Researcher: A tryptophan on one of the target's helices stands out at this site, with charged loops nearby. The target is a ribosomal protein S18 acetylase RimI-like enzyme from Alphaproteobacteria, possibly just one domain of it.

Target sequence: MLRRAIIADIPRLKIIRSSVVENVLGDASRVLDAHYEWFVVNPGIFLWKEQSEIVAFSAADPRDGSIWALFVLPEFESRGIGSALLEASCNVLKAAGLSRAWLTTDPGTRAERFYRNAGWEVVGTKNDELLLERIF

Starting 72-residue minibinder: SLEELEAKRGNAALKNSPEYRAIMAKLVALNEELEKDPESEELKAKNQAYWKEFEAIVKEITGVDLSLNPPQ

Backbone model:
């Protein structure tokens, strides 16, 4: 079940992020509670509930067109949850007037295959990660 | 890791900051006003100003610039 996150959800979102294999480049490890608080409102975090538990979330940054987060607990992968969340976050970028979205991911991973299958194209590299783009 | 320790220290510093608590309370109250009048240009402008103040407070206390795109 897809819904918007509220401030009270943040502790669970932090658990989900730390439970998934994280991106290890740049400033990823310096994520403060304040980042979550900002994104919950600006413009919103989407989360997915299964069996009364939050198991996944995503967020987009309309300031630069990036996908800030897309995390799905491993047990809940391959159920279309990631695709639904990614679509919701891309719709936020479209509503903000952006014509494209971008993200980075580690090369040769399940995440790279996921994004390629979702219509994202590799357009370069950034900090030893693949830079992917989707045109709307 | 050192980055994880720095984030824990930053979160603790924010929780103990009267300025951070005050701006959070302002944002909560303003969000309630915006829900009642989402087309108000005055409330939209206040919202933008308050979130900029939030970013400034976080940067002053933690050194982290929320306006920069954090890595995923």

How do they meet?

Modeller: That tryptophan is the target's Trp38, and the binder's third helix rests Trp51 and Phe54 against it. The binder's first helix reaches target Asp33, its second reaches Glu37, and its tail runs past His35 and Trp68. All structures and binding effects here are computed estimates, untested by experiment.

Researcher: What does E55K+N69T+Q72R do to the starting design?

Modeller: It is predicted to impair binding. In helix 3, Glu55 forms a salt bridge with target Arg63 and a hydrogen bond with Trp38, whereas lysine only rests against Trp38. In the tail, Thr69 trades target Ser66 for Asp61 as a hydrogen-bond partner, and Arg72 adds backbone bonds. Placing a positive charge near Arg63 may outweigh those additions. The start remains the current lead.

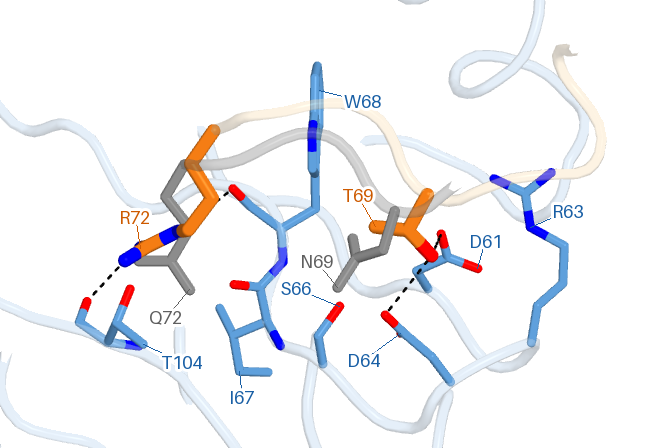
Q72R and N69T near target Asp61, Asp64 and Trp68, with old side chains gray, new ones orange and target residues blue. Only one of the repeated predictions is pictured each time, with dashes for its possible hydrogen bonds; the description keeps to bonds found in a majority of the models.

Researcher: How does N11D+V58A+V64I fare?

Modeller: This candidate is predicted to bind far worse and has no reliable placement on the target. In the current lead, Asn11 of helix 1 hydrogen-bonds to target Asp33, while Val58 touches Ala34 and Val64 touches Arg30 and Leu32. An aspartate facing Asp33 could be repelled, though the valine edits may also contribute.

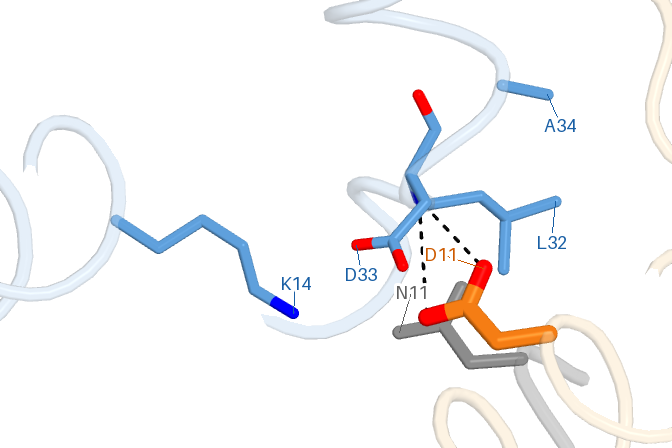
N11D beside target Leu32, Asp33 and Ala34.

Researcher: And K15W+P70S?

Modeller: The pair is predicted to impair binding severely. Lys15 in helix 1 only grazes target Asp33, while Pro70 in the tail lies against His35 and Trp68. Serine offers those rings less nonpolar surface, but the new complex is too uncertain to show which edit matters.

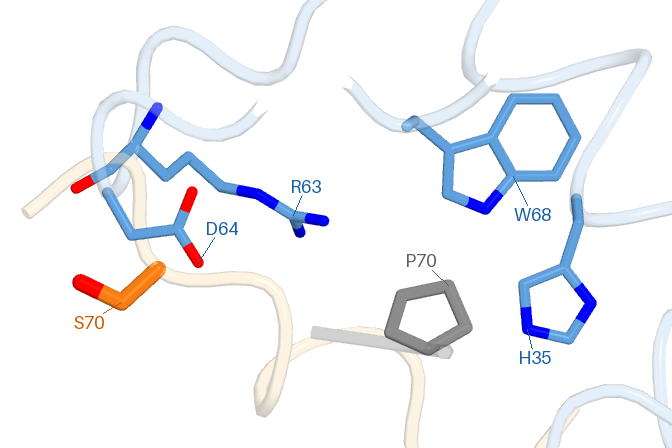
P70S near target His35 and Trp68.

Researcher: What about V64Y+P70L?

Modeller: It is predicted to bind worse. Valine, just beyond helix 3, fits against target Arg30 and Leu32, where a tyrosine ring might be too bulky. Leucine keeps binder position 70 nonpolar but frees its backbone. No dependable arrangement emerges to test either explanation.

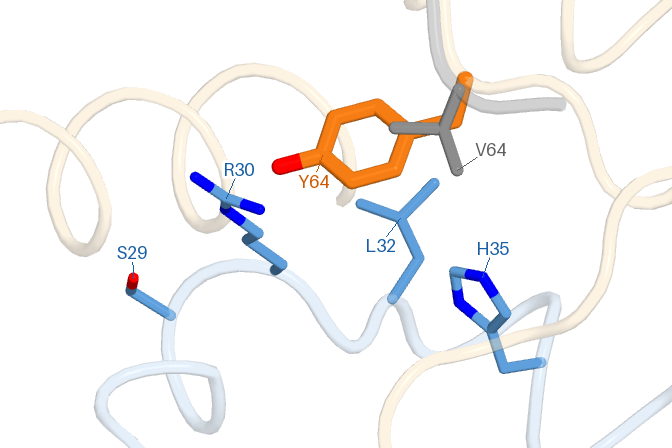
V64Y beside target Arg30, Leu32 and His35.

Researcher: What happens with E3D+E4Q+L14K in helix 1?

Modeller: These edits are predicted to impair binding greatly, leaving the binder's position unresolved. Glu3 originally touches target Ser29, Glu4 has no steady partner, and Leu14 brushes Ala34. Such light contacts explain little, although a charge replacing leucine could disturb the binder's own packing.

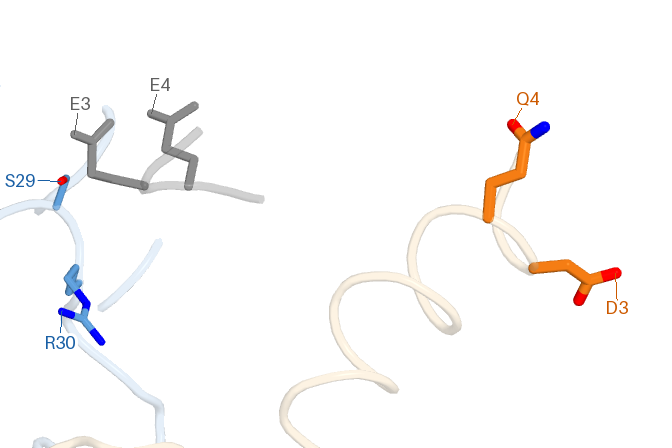
E3D and E4Q near target Ser29 and Arg30.

Researcher: How does E3K+L66M compare?

Modeller: It is predicted to bind far better and becomes the current lead. Met66 in the tail keeps leucine's contacts with target Ala34 and His35 and its backbone bond to Arg63, and also reaches Trp38. A flexible, unbranched side chain plausibly fits better against that ring. Lys3 gives up Ser29 and skims the target loop around Asp27, where positive charge may help. Binder Asn69 also shifts, losing bonds to target Asp64 and Ser66 while meeting Phe39. Neither edit can take sole credit.

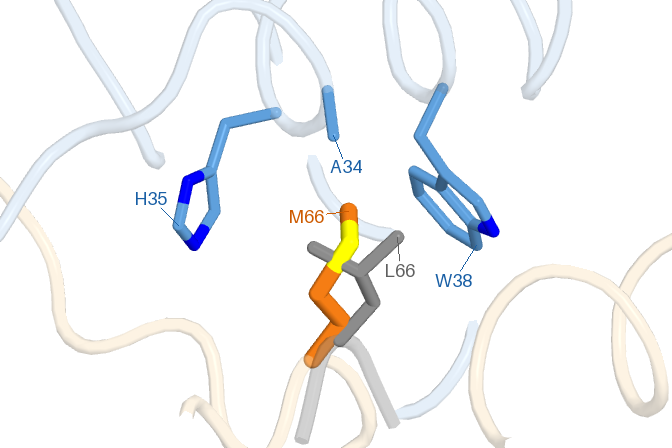
L66M beside target Ala34, His35 and Trp38.

Researcher: With those carried forward, what does Y20H+N31Y do in helix 2?

Modeller: The candidate is predicted to bind worse. His20 preserves tyrosine's hydrogen bond to target Glu37, and Tyr31 leans on Val41, which asparagine hardly reaches. Binder Gln72 loses touch with target Val31, but the contacts give no clear cause. Keeping the Glu37 bond is apparently not enough.

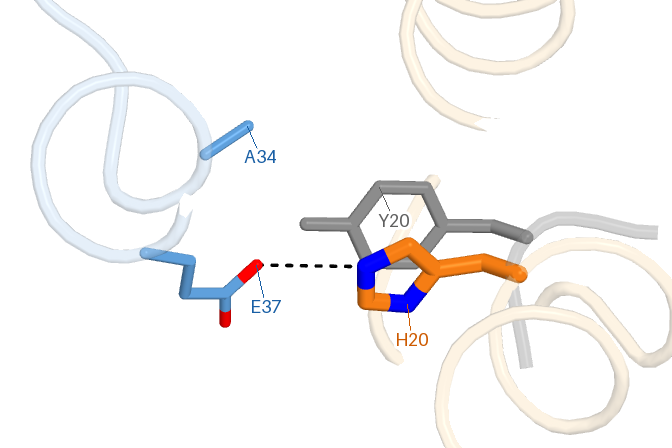
Y20H near target Ala34 and Glu37.

Researcher: What of P70A+P71E in the tail?

Modeller: That is predicted to impair binding sharply. Ala70 loses proline's faint contact with target Trp68, and Glu71 scarcely meets Trp102, against which Pro71 sits. Binder Gln72 also loses its bond to target Arg17. Proline rings suit aromatic surfaces and restrain the backbone, so removing both may loosen the tail.

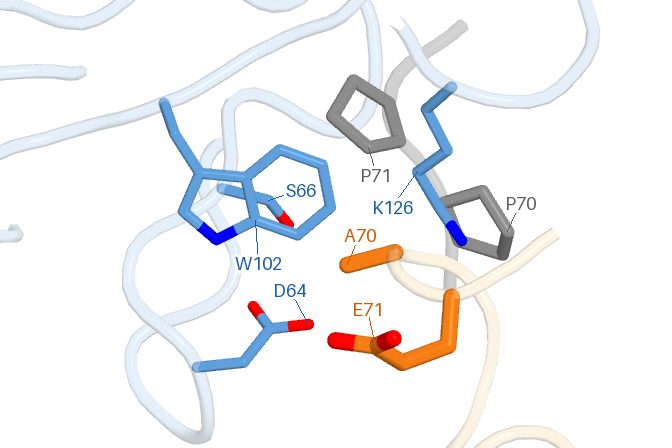
P71E and P70A near target Asp64, Ser66 and Trp102.

Researcher: And E6I+K15A+N69F?

Modeller: It is predicted to bind much worse, with no trustworthy docking. In the current lead, Glu6 in helix 1 lies against target Arg30, Lys15 has no lasting contact, and Asn69 hydrogen-bonds to His35 and touches Phe39. Isoleucine cannot complement arginine's charge, nor can phenylalanine replace that hydrogen bond, so either could be costly.

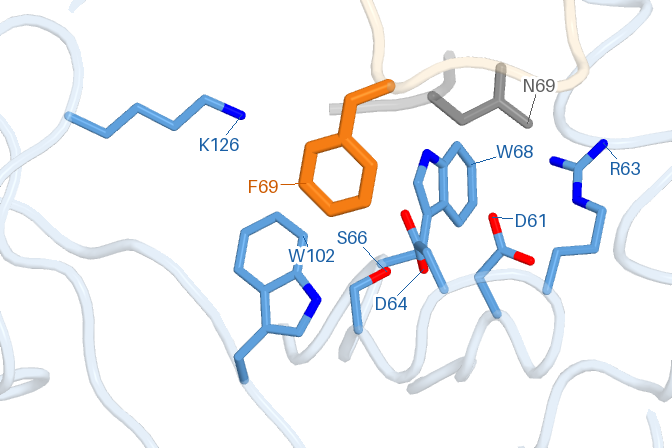
N69F among target Asp61, Asp64, Ser66 and Trp68.

Researcher: Where does N47R+V58I+P70I land?

Modeller: It is predicted to improve binding, and all three edits join the current lead. Their own contacts are light. In helix 3, Arg47 just reaches target Asn42, where asparagine had no steady partner, and Ile58 skims Leu32 and Ala34 in place of valine's firmer contact with Ala34. Ile70 grazes Trp68 as proline did.

The gain may come indirectly from helix 2, where binder Met24 and Val28 now cover target Val41 and Asn31 bonds to its backbone. In exchange, binder Trp51 leaves Val41, Met66 leaves Ala34, and Glu55 loses its bond to Trp38.

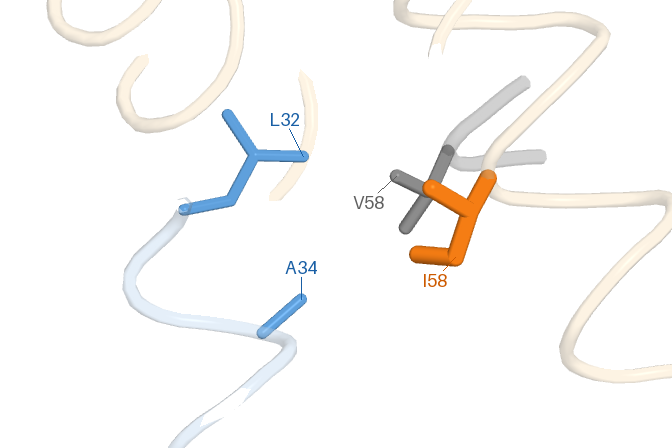
V58I beside target Leu32 and Ala34.

Researcher: What does E6N+F54Y do from there?

Modeller: The pair is predicted to bind far worse. Tyr54 keeps phenylalanine's contact with target Trp38 and adds a hydrogen bond to the Ala34 backbone. But Asn6 loses glutamate's salt bridge with Arg30, and binder Asn69 lets go of target Asp61. The new bond probably fails to repay those losses, though tyrosine itself is not shown to be harmful.

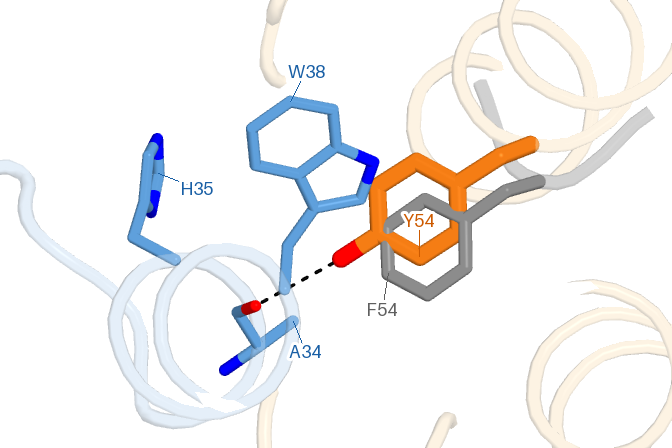
F54Y beside target Ala34, His35 and Trp38.

Researcher: How about L14A+Y20M+E35V?

Modeller: This candidate is predicted to impair binding heavily, and its placement is unreliable. Leu14 lightly touches target Leu32 and Ala34. In helix 2, Tyr20 rests on Ala34 and bonds to Glu37, while Glu35 pairs with Arg4. Methionine and valine cannot reproduce those polar links, which may account for the decline.

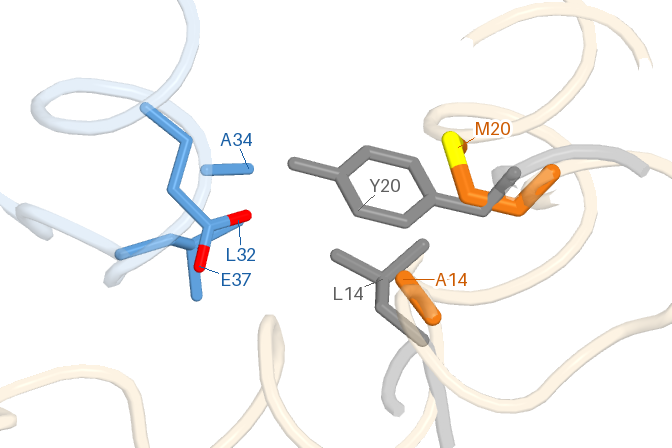
Y20M and L14A near target Leu32, Ala34 and Glu37.

Researcher: What about Y20R+M24K?

Modeller: It is predicted to bind far worse, without a credible bound arrangement. Both new side chains could in principle pair with target Glu37. However, Tyr20 and Met24 also cover target Ala34 and Val41 respectively, and I infer that this partly nonpolar patch needs a close fit more than added charge.

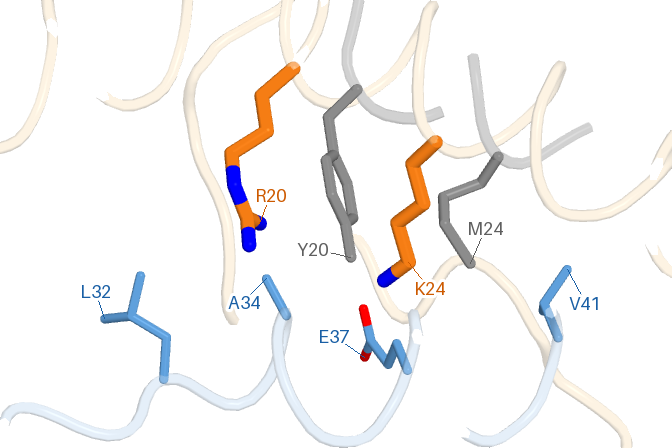
M24K and Y20R near target Ala34, Glu37 and Val41.

Researcher: And N11S+N69K?

Modeller: Together they are predicted to impair binding substantially. Asn11 bonds to both the side chain and backbone of target Asp33, which the shorter serine hardly reaches. Asn69 now bonds to target Asp61 and Ser66, whereas lysine only brushes that region. The binder's Glu6 and Thr62 also lose their links to Arg30. Both sites seem to suit an amide's reach and geometry.

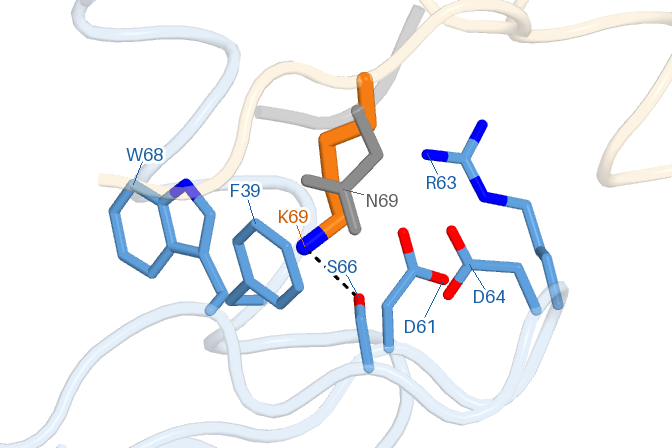
N69K among target Asp61, Asp64 and Ser66.

Researcher: What comes of M24F+R47E?

Modeller: It is predicted to bind much worse, and the binder shifts on the target. Phe24 keeps methionine's contact with target Glu37 but swaps Val41 for Ile7. Glu47 grazes Val41 where arginine grazed Asn42. Binder Val28 and Asn31 lose Val41, and Tyr20 loses Ala34. The rigid ring may displace helix 2, although the charge reversal could contribute.

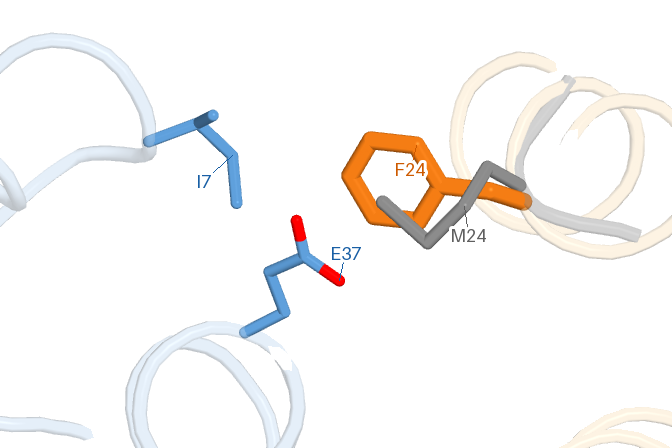
M24F near target Ile7 and Glu37.

Researcher: How does K3E+A7R+R9Y in helix 1 fare?

Modeller: These edits are predicted to impair binding by a wide margin. Glu3 keeps only a faint contact with target Ser29, losing lysine's brush with Asp27 and Arg30. Ala7 sits lightly by Val31 and Leu32, but arginine meets Ser29 and approaches the like charge of target Lys14. Neither side chain at binder position 9 has a steady partner. Crowding or repulsion may explain why binder Glu6 and Thr62 lose their links to Arg30, and Asn11 a bond to Asp33.

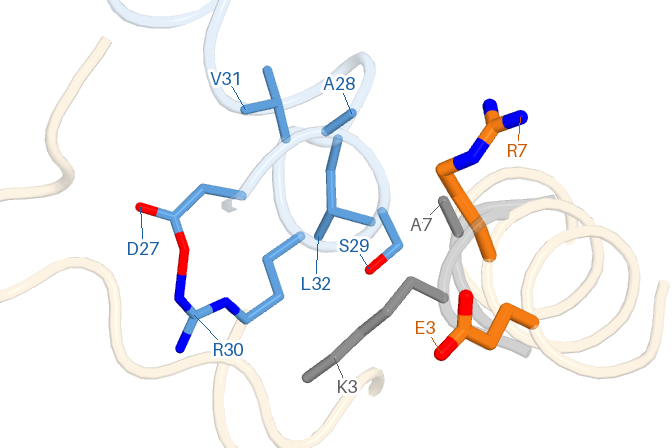
K3E and A7R along the target loop from Asp27 to Leu32.

Researcher: What does K15G+N31G do?

Modeller: It is predicted to bind far worse, with no settled position. Lys15 has no stable target contact, but Asn31 hydrogen-bonds to target Asn42 and the Val41 backbone. Glycine removes that amide and tends to destabilize helices, so both lost bonds and looser folding are plausible.

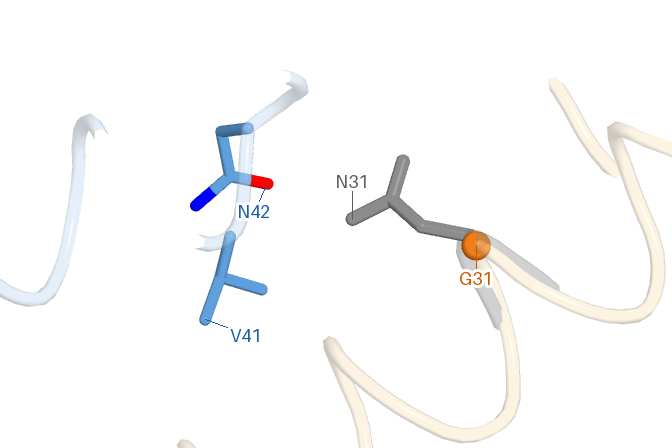
N31G beside target Val41 and Asn42.

Researcher: Which design is best overall?

Modeller: The one carrying E3K+N47R+V58I+L66M+P70I. It is predicted to bind far better than the start, and its interface is modelled with confidence.

Final sequence: SLKELEAKRGNAALKNSPEYRAIMAKLVALNEELEKDPESEELKAKRQAYWKEFEAIIKEITGVDMSLNIPQ

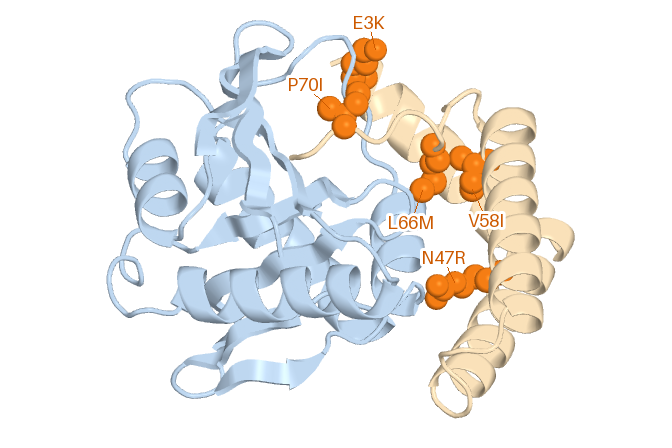
The whole final complex, with the target pale blue, the binder pale orange and side chains that differ from the start as orange spheres.

Researcher: What does this target want from a binder?

Modeller: The predictions favor a nonpolar center, with binder Trp51, Phe54 and flexible Met66 around target Trp38. Beside it, binder Met24 and Val28 cover Val41, Thr62 and Val64 meet Leu32, and Tyr20 offers a ring to Ala34 and a hydroxyl to Glu37.

Around that center, they favor acidic binder residues at 6, 35 and 55, facing target Arg30, Arg4 and Arg63. Asparagines at 11, 31 and 69 supply bonds to target Asp33, Val41 and Asn42, and Asp61 and Ser66. The tail ends with Pro71 against target Trp102 and Gln72 holding Arg17 and Trp68.

They disfavor like charges facing across the interface, replacing those asparagines or Tyr20, bulk at binder positions 7 and 64, a ring or charge at 24, and glycine in the helices. Every candidate combines edits, so each preference for a single position remains an inference.